Mutations at the interface of a minibinder for CheD

The target is the probable chemoreceptor glutamine deamidase CheD, from bacteria: MQFKTMHYKQIKELKAENFVSTGCIATGTKEGLLTSSPLGSCVVVIAYDICTKIGGLAHIMLPGKSPKGSDNKYADNAIANLIDELKNLGAREKNIEICLVGGANVLRRENDNIADQLIISIFEIIKKKKLKVTELSLGGYERRTAKLDLSSGVVSFTIGDSVENKLYQFTAEKIKGE

The starting binder has 67 residues: MFILDEQLDNDDRLRTYRARDEDGRKVLVALIRDEEGRLLAYVFDEEGPPTVYLVKELSPDAILVVQ

In silico complex, binder last:
Amino acid sequence: MQFKTMHYKQIKELKAENFVSTGCIATGTKEGLLTSSPLGSCVVVIAYDICTKIGGLAHIMLPGKSPKGSDNKYADNAIANLIDELKNLGAREKNIEICLVGGANVLRRENDNIADQLIISIFEIIKKKKLKVTELSLGGYERRTAKLDLSSGVVSFTIGDSVENKLYQFTAEKIKGE
Amino acid sequence: MFILDEQLDNDDRLRTYRARDEDGRKVLVALIRDEEGRLLAYVFDEEGPPTVYLVKELSPDAILVVQ
């Protein structure tokens, strides 16, 4: 008998939380929390379909495409794989909306544009894939964290030493299919 | 032309704003220079993917699309 299974069952009343490290993607349906590790120059892409409550979080480090194989540290790979995973879970691409968080120059180097290069790469990928961005918190000099609550569609974040604040809530409020 | 209502960060290299287009519709704008030094505005609205424009700053609160 696995003792860990019994412990997790007792903790289930608290929302399950998945921490998403650099170069990783996490997805889920209906309930749970997807939380980024701290973000310096990295950018988190949060994608969510409110109609199905299917969502995910990709923690992206590098612009462009992996030179060798599929590597989710790279923006092209990560965004493509994130969207594909959501669709495989049943999300509809037309309902997927995006929030972006991160991309700070935390080292404060005057000639260092790594975060900017990543941000531009992500913007161009989103444009090419015809994805919709609803809110963002990018740039500056302070570390951030970001979190998606799958049950509510709430995206929250920290910046610097801040308490957790709401960035956005994905909403199903639209004109009924008339 | 876009009216810049509120700056969301304090970074001179990438500046992000809540803004309005010429029809008064709310958008998000990210201003960033490309490798050739041109000022680009990525504009995010509720209807579709971002649109990118070459822009110039008319004032602290307004940018003009360069055609």

The binder lays its strands across a CheD helix and the neighbouring strand and loops. The centre of the site is hydrophobic: target Ile119, Ile120, Phe123, Val133, Leu136 and Leu138 meet binder Leu14, Thr16, Ala30, Ile32, Tyr42 and Phe44. On one side, CheD presents Asp116 and a loop containing Gly140 and Tyr141. On the other, it presents Ile126 among Lys127, Lys130 and Lys132. All structures and binding outcomes here are computed predictions, not measurements.

1. The first mutant is Asp11Ile/Pro50Leu. In the starting binder, Asp11 hydrogen-bonds to the backbone of target Gly140, and Pro50 rests against target Ile126 and Lys127. Predicted binding is much weaker, and no reliable binding arrangement emerges. The mutations affect opposite sides of the site, and either could be responsible.

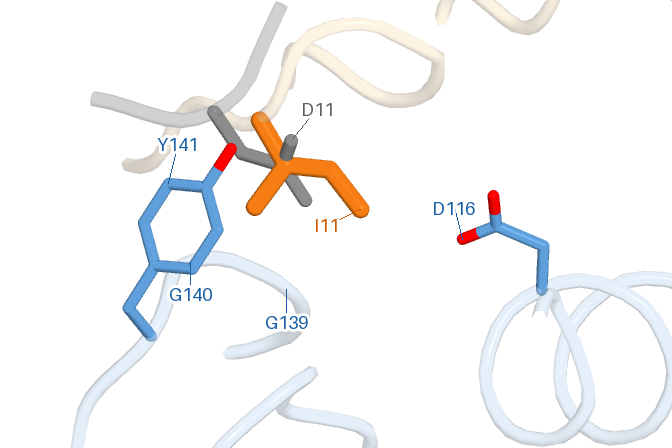
Asp11Ile is shown near target Gly140 and Tyr141, with the old side chain gray, the new one orange and target residues blue. Each close-up shows one of several predicted models, with close polar atoms joined by dashes; the text follows the consensus of the predictions, so the two can differ.

2. Asn10Phe/Leu14Phe/Ile32Leu/Tyr42Gln alters four strands. Asn10 grazes CheD, Leu14 contacts target Ile119 and Leu138, Ile32 meets target Asp116 and Ile120, and Tyr42 lies against target Phe123 while hydrogen-bonding to Glu124. Predicted affinity falls sharply. The binder cannot be placed with confidence, perhaps because so much central packing changes at once.

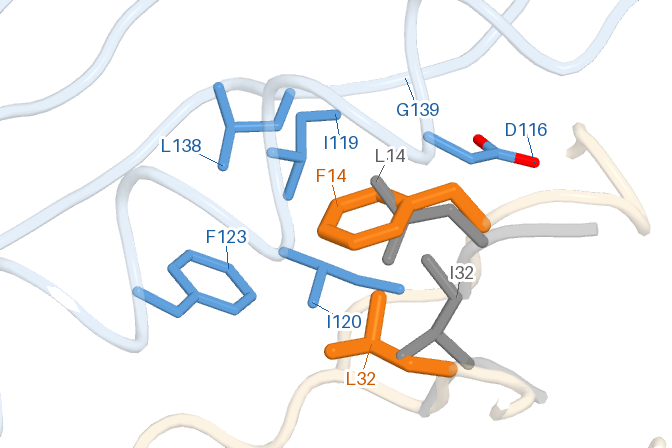
Leu14Phe and Ile32Leu are overlaid on the earlier pose, beside target Ile119, Ile120 and Leu138.

3. Pro50Ala removes the ring that sits against target Ile126 and Lys127. Computed binding goes down. Alanine keeps the Lys127 contact but no longer reaches Ile126, although binder Leu28 gains a contact with target Leu136. Proline probably supplies both a snug nonpolar surface and a useful restraint on the backbone.

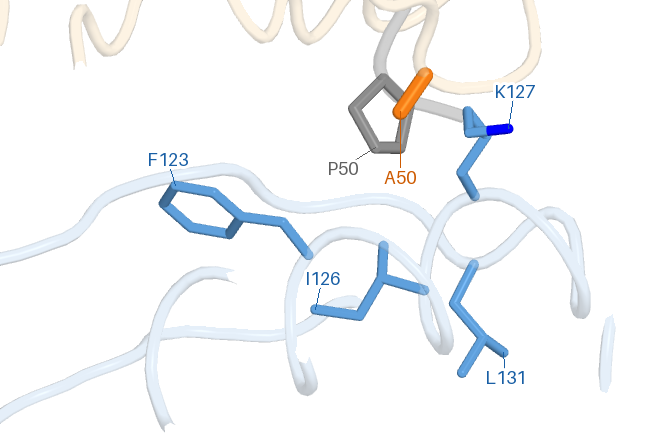
Pro50Ala is shown with target Phe123, Ile126 and Lys127.

4. Asp11Thr replaces the acid bonded to the backbone of target Gly140. Predicted affinity is about the same, so the start remains the best design so far. Threonine hydrogen-bonds to target Asp116 and lies along Gly139 to Tyr141, but binder Arg13 loses its salt bridge to that aspartate. The gains and losses may cancel.

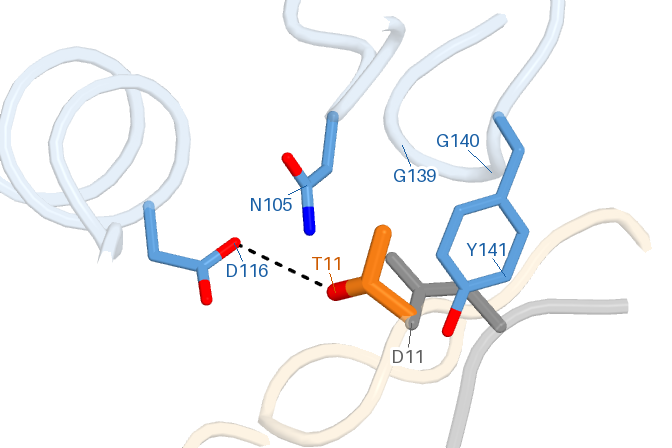
Asp11Thr appears among target Asp116, Gly139, Gly140 and Tyr141.

5. Leu14Glu puts an acid where leucine touches target Ile119 and Leu138. This mutant is predicted to bind far more weakly, and has no dependable pose. A carboxylate would probably have to shed water beside these hydrophobic residues while facing repulsion from nearby target Asp116.

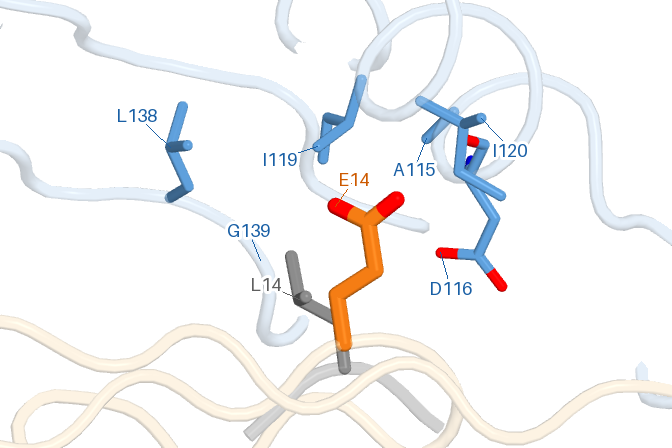
Leu14Glu is overlaid on the earlier pose, near target Asp116, Ile119 and Leu138.

6. Next comes Leu8Val/Asn10Gln/Glu46Tyr/Pro50Glu. Leu8 and Asn10 only brush CheD, the Glu46 backbone bonds to target Lys132, and Pro50 meets target Ile126 and Lys127. Computed binding drops steeply. Tyr46 preserves the backbone bond, but Glu50 hardly reaches Lys127, and binder Pro49 and Phe44 lose target Lys130 and Leu136, respectively. Loosened packing around position 50 is a plausible cause, though it is not isolated here.

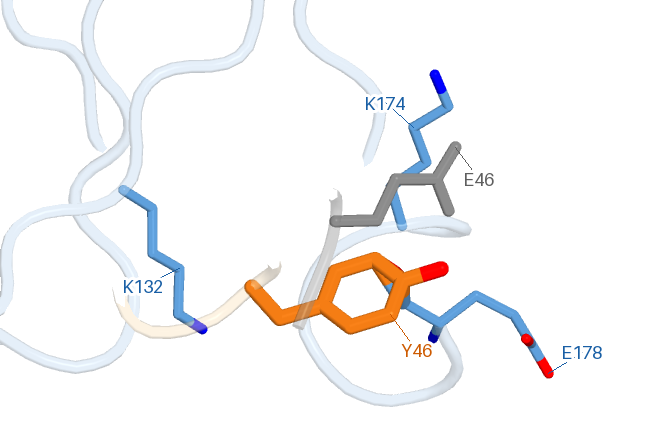
Glu46Tyr is shown with target Lys132, Lys174 and Glu178.

7. Asp11Asn/Pro50Ala changes the residues contacting target Gly140 on one side and target Ile126 and Lys127 on the other. Predicted affinity is lower. Asn11 bonds to the backbone of target Leu138 instead, Ala50 misses Ile126, and binder Glu46 loses its bond to target Lys132. Pro50Ala alone behaves similarly, so asparagine seems to offer no rescue.

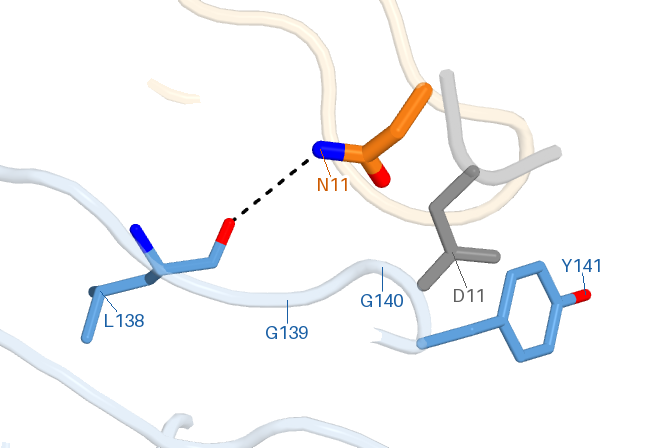
Asp11Asn sits beside target Leu138, Gly139 and Gly140.

8. Asp11Pro/Arg13Tyr/Thr16Phe/Phe44Ile spans polar and nonpolar contacts. Asp11 bonds to target Gly140, and Arg13 to target Asp116 and the backbones of Arg109 and Asp112. Thr16 and Phe44 share target Leu136, with Phe44 also covering Phe123 and Val133. Predicted binding is far weaker. With no credible complex and several anchors replaced, the loss cannot be assigned to one mutation.

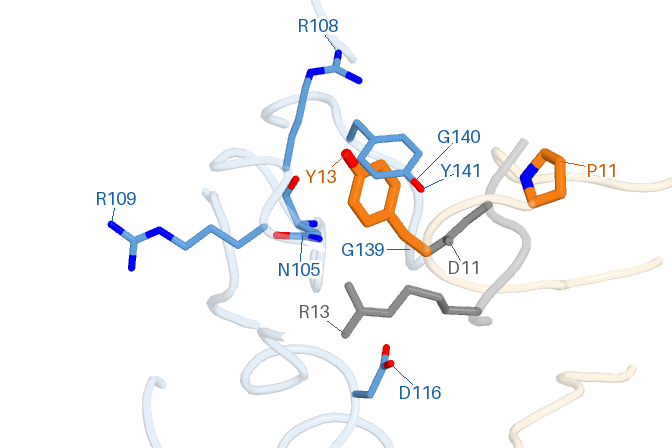
Arg13Tyr and Asp11Pro are overlaid on the earlier pose, near target Arg109, Asp116 and Gly140.

9. Arg13Asn/Glu47Lys replaces the arginine paired with target Asp116 and a glutamate that skims target Lys132. Predicted affinity is much lower, and the pose is uncertain. Asparagine lacks the reach and charge of arginine, while the new lysine may repel Lys132. Either could contribute.

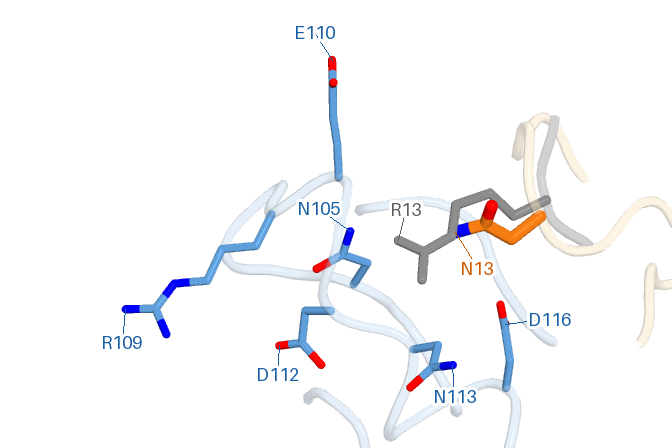
Arg13Asn is shown with target Arg109, Asp112 and Asp116.

10. Pro50Gln exchanges the ring against target Ile126 and Lys127 for a flexible amide side chain. Computed binding goes far down, leaving no trustworthy placement. Since alanine costs less, the length and polarity of glutamine probably add to the penalty of losing proline.

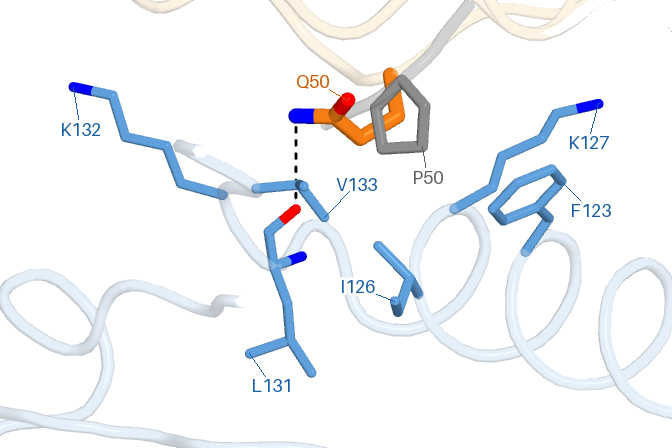
Pro50Gln appears near target Ile126, Lys127 and Leu131.

11. Asp9Phe enlarges a residue that scarcely reaches target Leu138. Predicted binding is essentially unchanged, and the mutation is not kept. Phenylalanine settles against target Arg144 and Ile159, and binder Glu35 gains a hydrogen bond to target Gln117. The contacts do not explain why these additions bring no benefit.

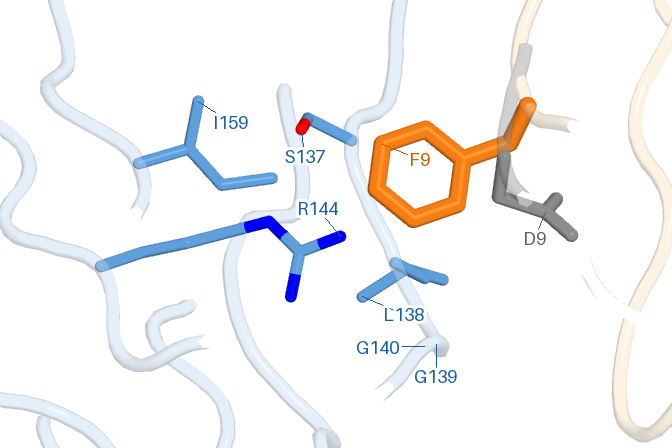
Asp9Phe is shown with target Leu138, Arg144 and Ile159.

12. Leu28Asn/Pro50Ser makes two positions polar: Leu28 lies against target Glu135, and Pro50 against target Ile126 and Lys127. The mutant is predicted to bind much more weakly, without a well-defined complex. Lost nonpolar packing is a likely reason, though the two effects cannot be separated.

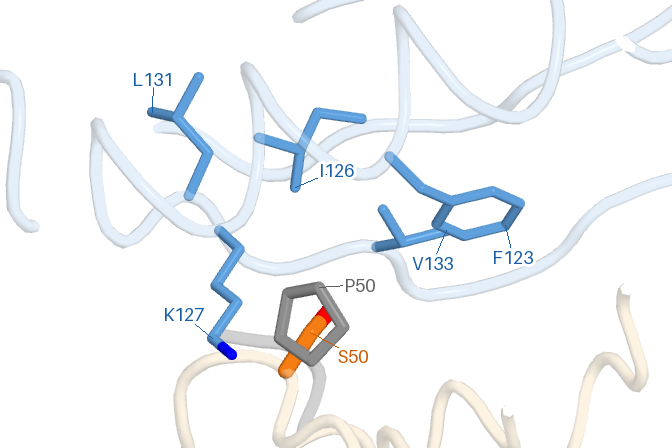
Pro50Ser sits near target Phe123, Ile126 and Lys127.

13. Asp11Ala trims away the group that hydrogen-bonds to target Gly140. Predicted affinity rises, making this the best design so far. Alanine makes little contact itself, but binder Asp12 now bonds to target Tyr141, and binder Ile32 reaches target Ile119. The benefit may be indirect, with a small side chain letting its neighbours settle differently.

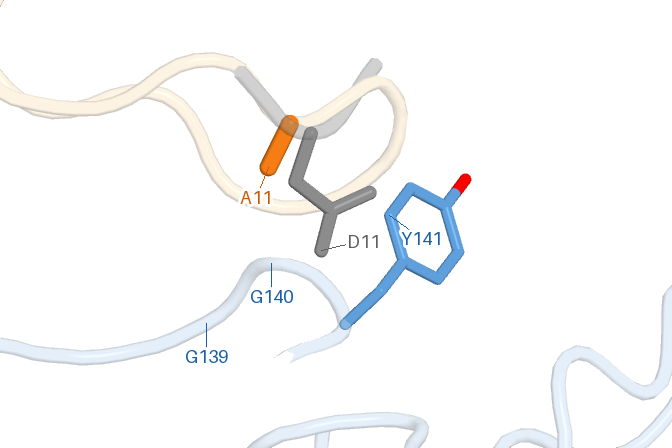
Asp11Ala is shown beside target Gly139, Gly140 and Tyr141.

14. Asp12Gly/Pro49Tyr is added to the Ala11 design, where Asp12 bonds to target Tyr141 and Pro49 touches target Lys130. Predicted binding is much stronger, and both mutations are carried forward. Gly12 gives up the bond, while Tyr49 extends across target Lys130, Leu131 and Lys132. Binder Gly48 gains a backbone-to-backbone hydrogen bond with target Val133 as binder Glu46 loses its bond to Lys132. Aromatic rings fit well against the hydrocarbon part of lysine, so tyrosine may contribute, but neither mutation is tested alone.

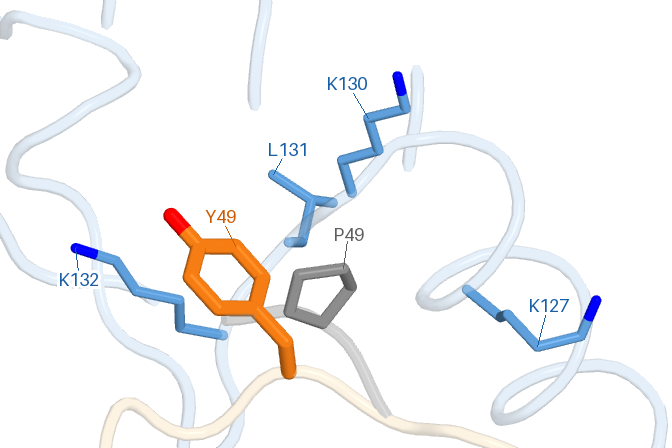
Pro49Tyr appears with target Lys130, Leu131 and Lys132.

15. Ile32Thr/Glu35Gln/Phe44Val/Gly48Glu follows. Ile32 contacts target Asp116, Ile119 and Ile120, Glu35 bonds to target Gln117, Phe44 covers target Phe123 and Val133, and Gly48 pairs with the backbone of that valine. Predicted affinity falls steeply, and no convincing pose remains. Shrinking two central hydrophobic residues could explain this, as could crowding at position 48.

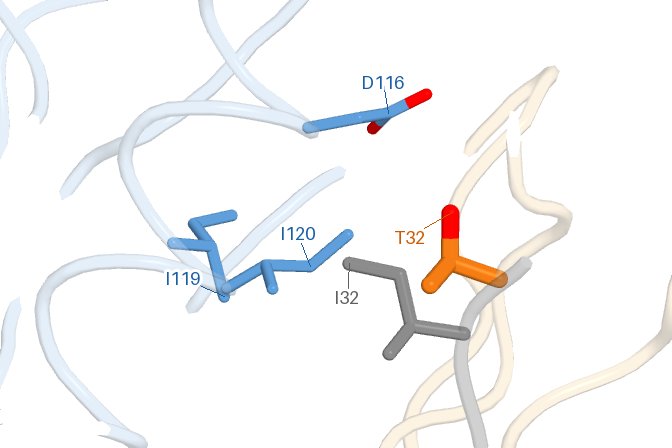
Ile32Thr is shown with target Asp116, Ile119 and Ile120.

16. Asn10Ala/Ala11Asp/Gly12Asp/Pro50Ala changes both sides again. Asn10 has no consistent contact, Ala11 and Gly12 brush target Gly140 and Tyr141, and Pro50 meets target Ile126 and Lys127. Computed binding goes up, and all four mutations are kept. Ala10 only grazes CheD, but Asp11 bonds to the backbone of target Gly140 and touches Asn105, and Asp12 bonds to target Tyr141 despite the like charge of nearby Glu110. Ala50 again loses Ile126. The loop contacts may outweigh that loss. Given mutant 13, the preference at position 11 may depend on the surrounding sequence.

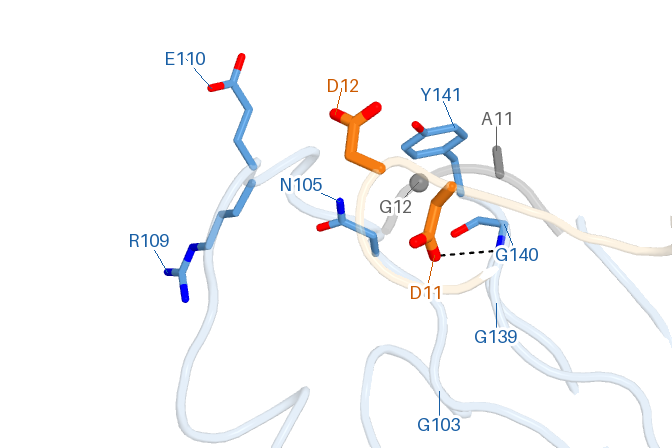
Ala11Asp and Gly12Asp are shown near target Asn105, Glu110, Gly140 and Tyr141, with the old binder laid onto the new pose.

17. Ala10Gly/Leu14Lys alters an alanine skimming target Gly140 and Tyr141 and the leucine against target Leu138. Predicted affinity holds about level, so mutant 16 stays the best design so far. Lys14 forms a salt bridge with target Asp116, bonds to the backbone of target Gly103, and lies along Ile119 and Gly139. Unlike glutamate, lysine complements the local charge, which may compensate for the lost leucine contact.

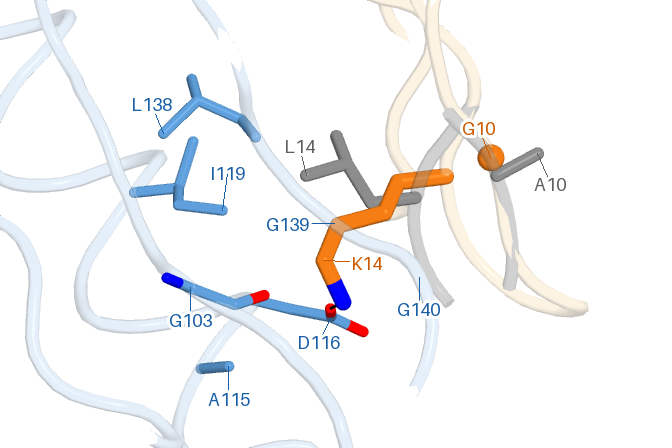
Leu14Lys and Ala10Gly appear with target Gly103, Asp116, Ile119 and Gly140.

18. Gly48Met/Ala50Gln enlarges the glycine paired with target Val133 and the alanine touching target Lys127. Predicted binding is much weaker. Met48 contacts target Lys132 to Thr134 but loses the backbone pairing, while Gln50 bonds to the backbone of target Phe123. Larger side chains probably hinder this strand's close approach, consistent with mutant 10, although their individual costs are unknown.

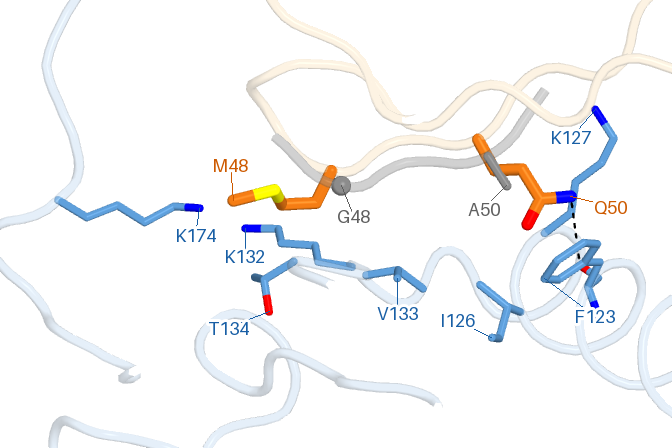
Gly48Met and Ala50Gln are shown with target Phe123, Lys127, Lys132 and Val133.

The best design overall is mutant 16, which differs from the start by Asn10Ala/Pro49Tyr/Pro50Ala and is predicted to bind far more tightly, with a confidently modelled interface: MFILDEQLDADDRLRTYRARDEDGRKVLVALIRDEEGRLLAYVFDEEGYATVYLVKELSPDAILVVQ

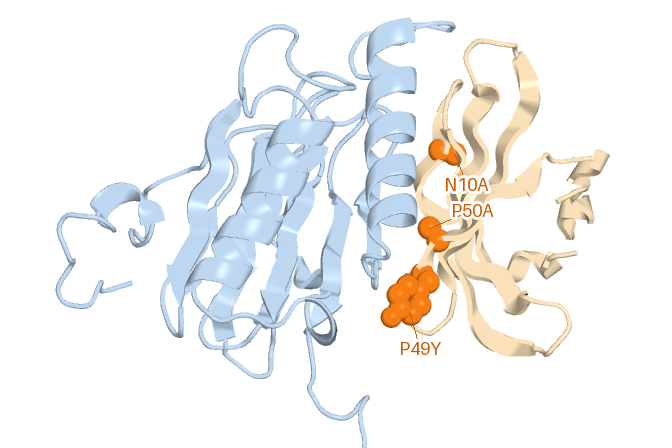
The final complex shows the target in pale blue and the binder in pale orange, with side chains that differ from the start as orange spheres.

Against CheD, the predictions favor a hydrophobic centre flanked by well-placed polar contacts. Binder Ala30, Ile32, Tyr42 and Phe44 cover the target helix around Ile120 and Phe123, while binder Thr16 and Leu28 cover target Leu136, and binder Arg18 pairs with target Glu135. Mutants that disturb this centre lose predicted affinity, though each carries several mutations.

Near target Asp116, the predictions favor arginine at binder position 13 and leucine at 14, where lysine also appears tolerated and glutamate should be avoided. Aspartates at 11 and 12 can hydrogen-bond to the target's Gly140 and Tyr141, although alanine at 11 does better in the starting sequence.

Beside the target's lysines, the favored arrangement is Gly48 paired with the backbone of target Val133, tyrosine at 49, and a compact nonpolar residue at 50. Proline outperforms alanine there in direct comparison, and longer or polar replacements are best avoided. Extra contacts alone do not ensure higher predicted affinity, particularly when they come at the expense of close packing or backbone pairing.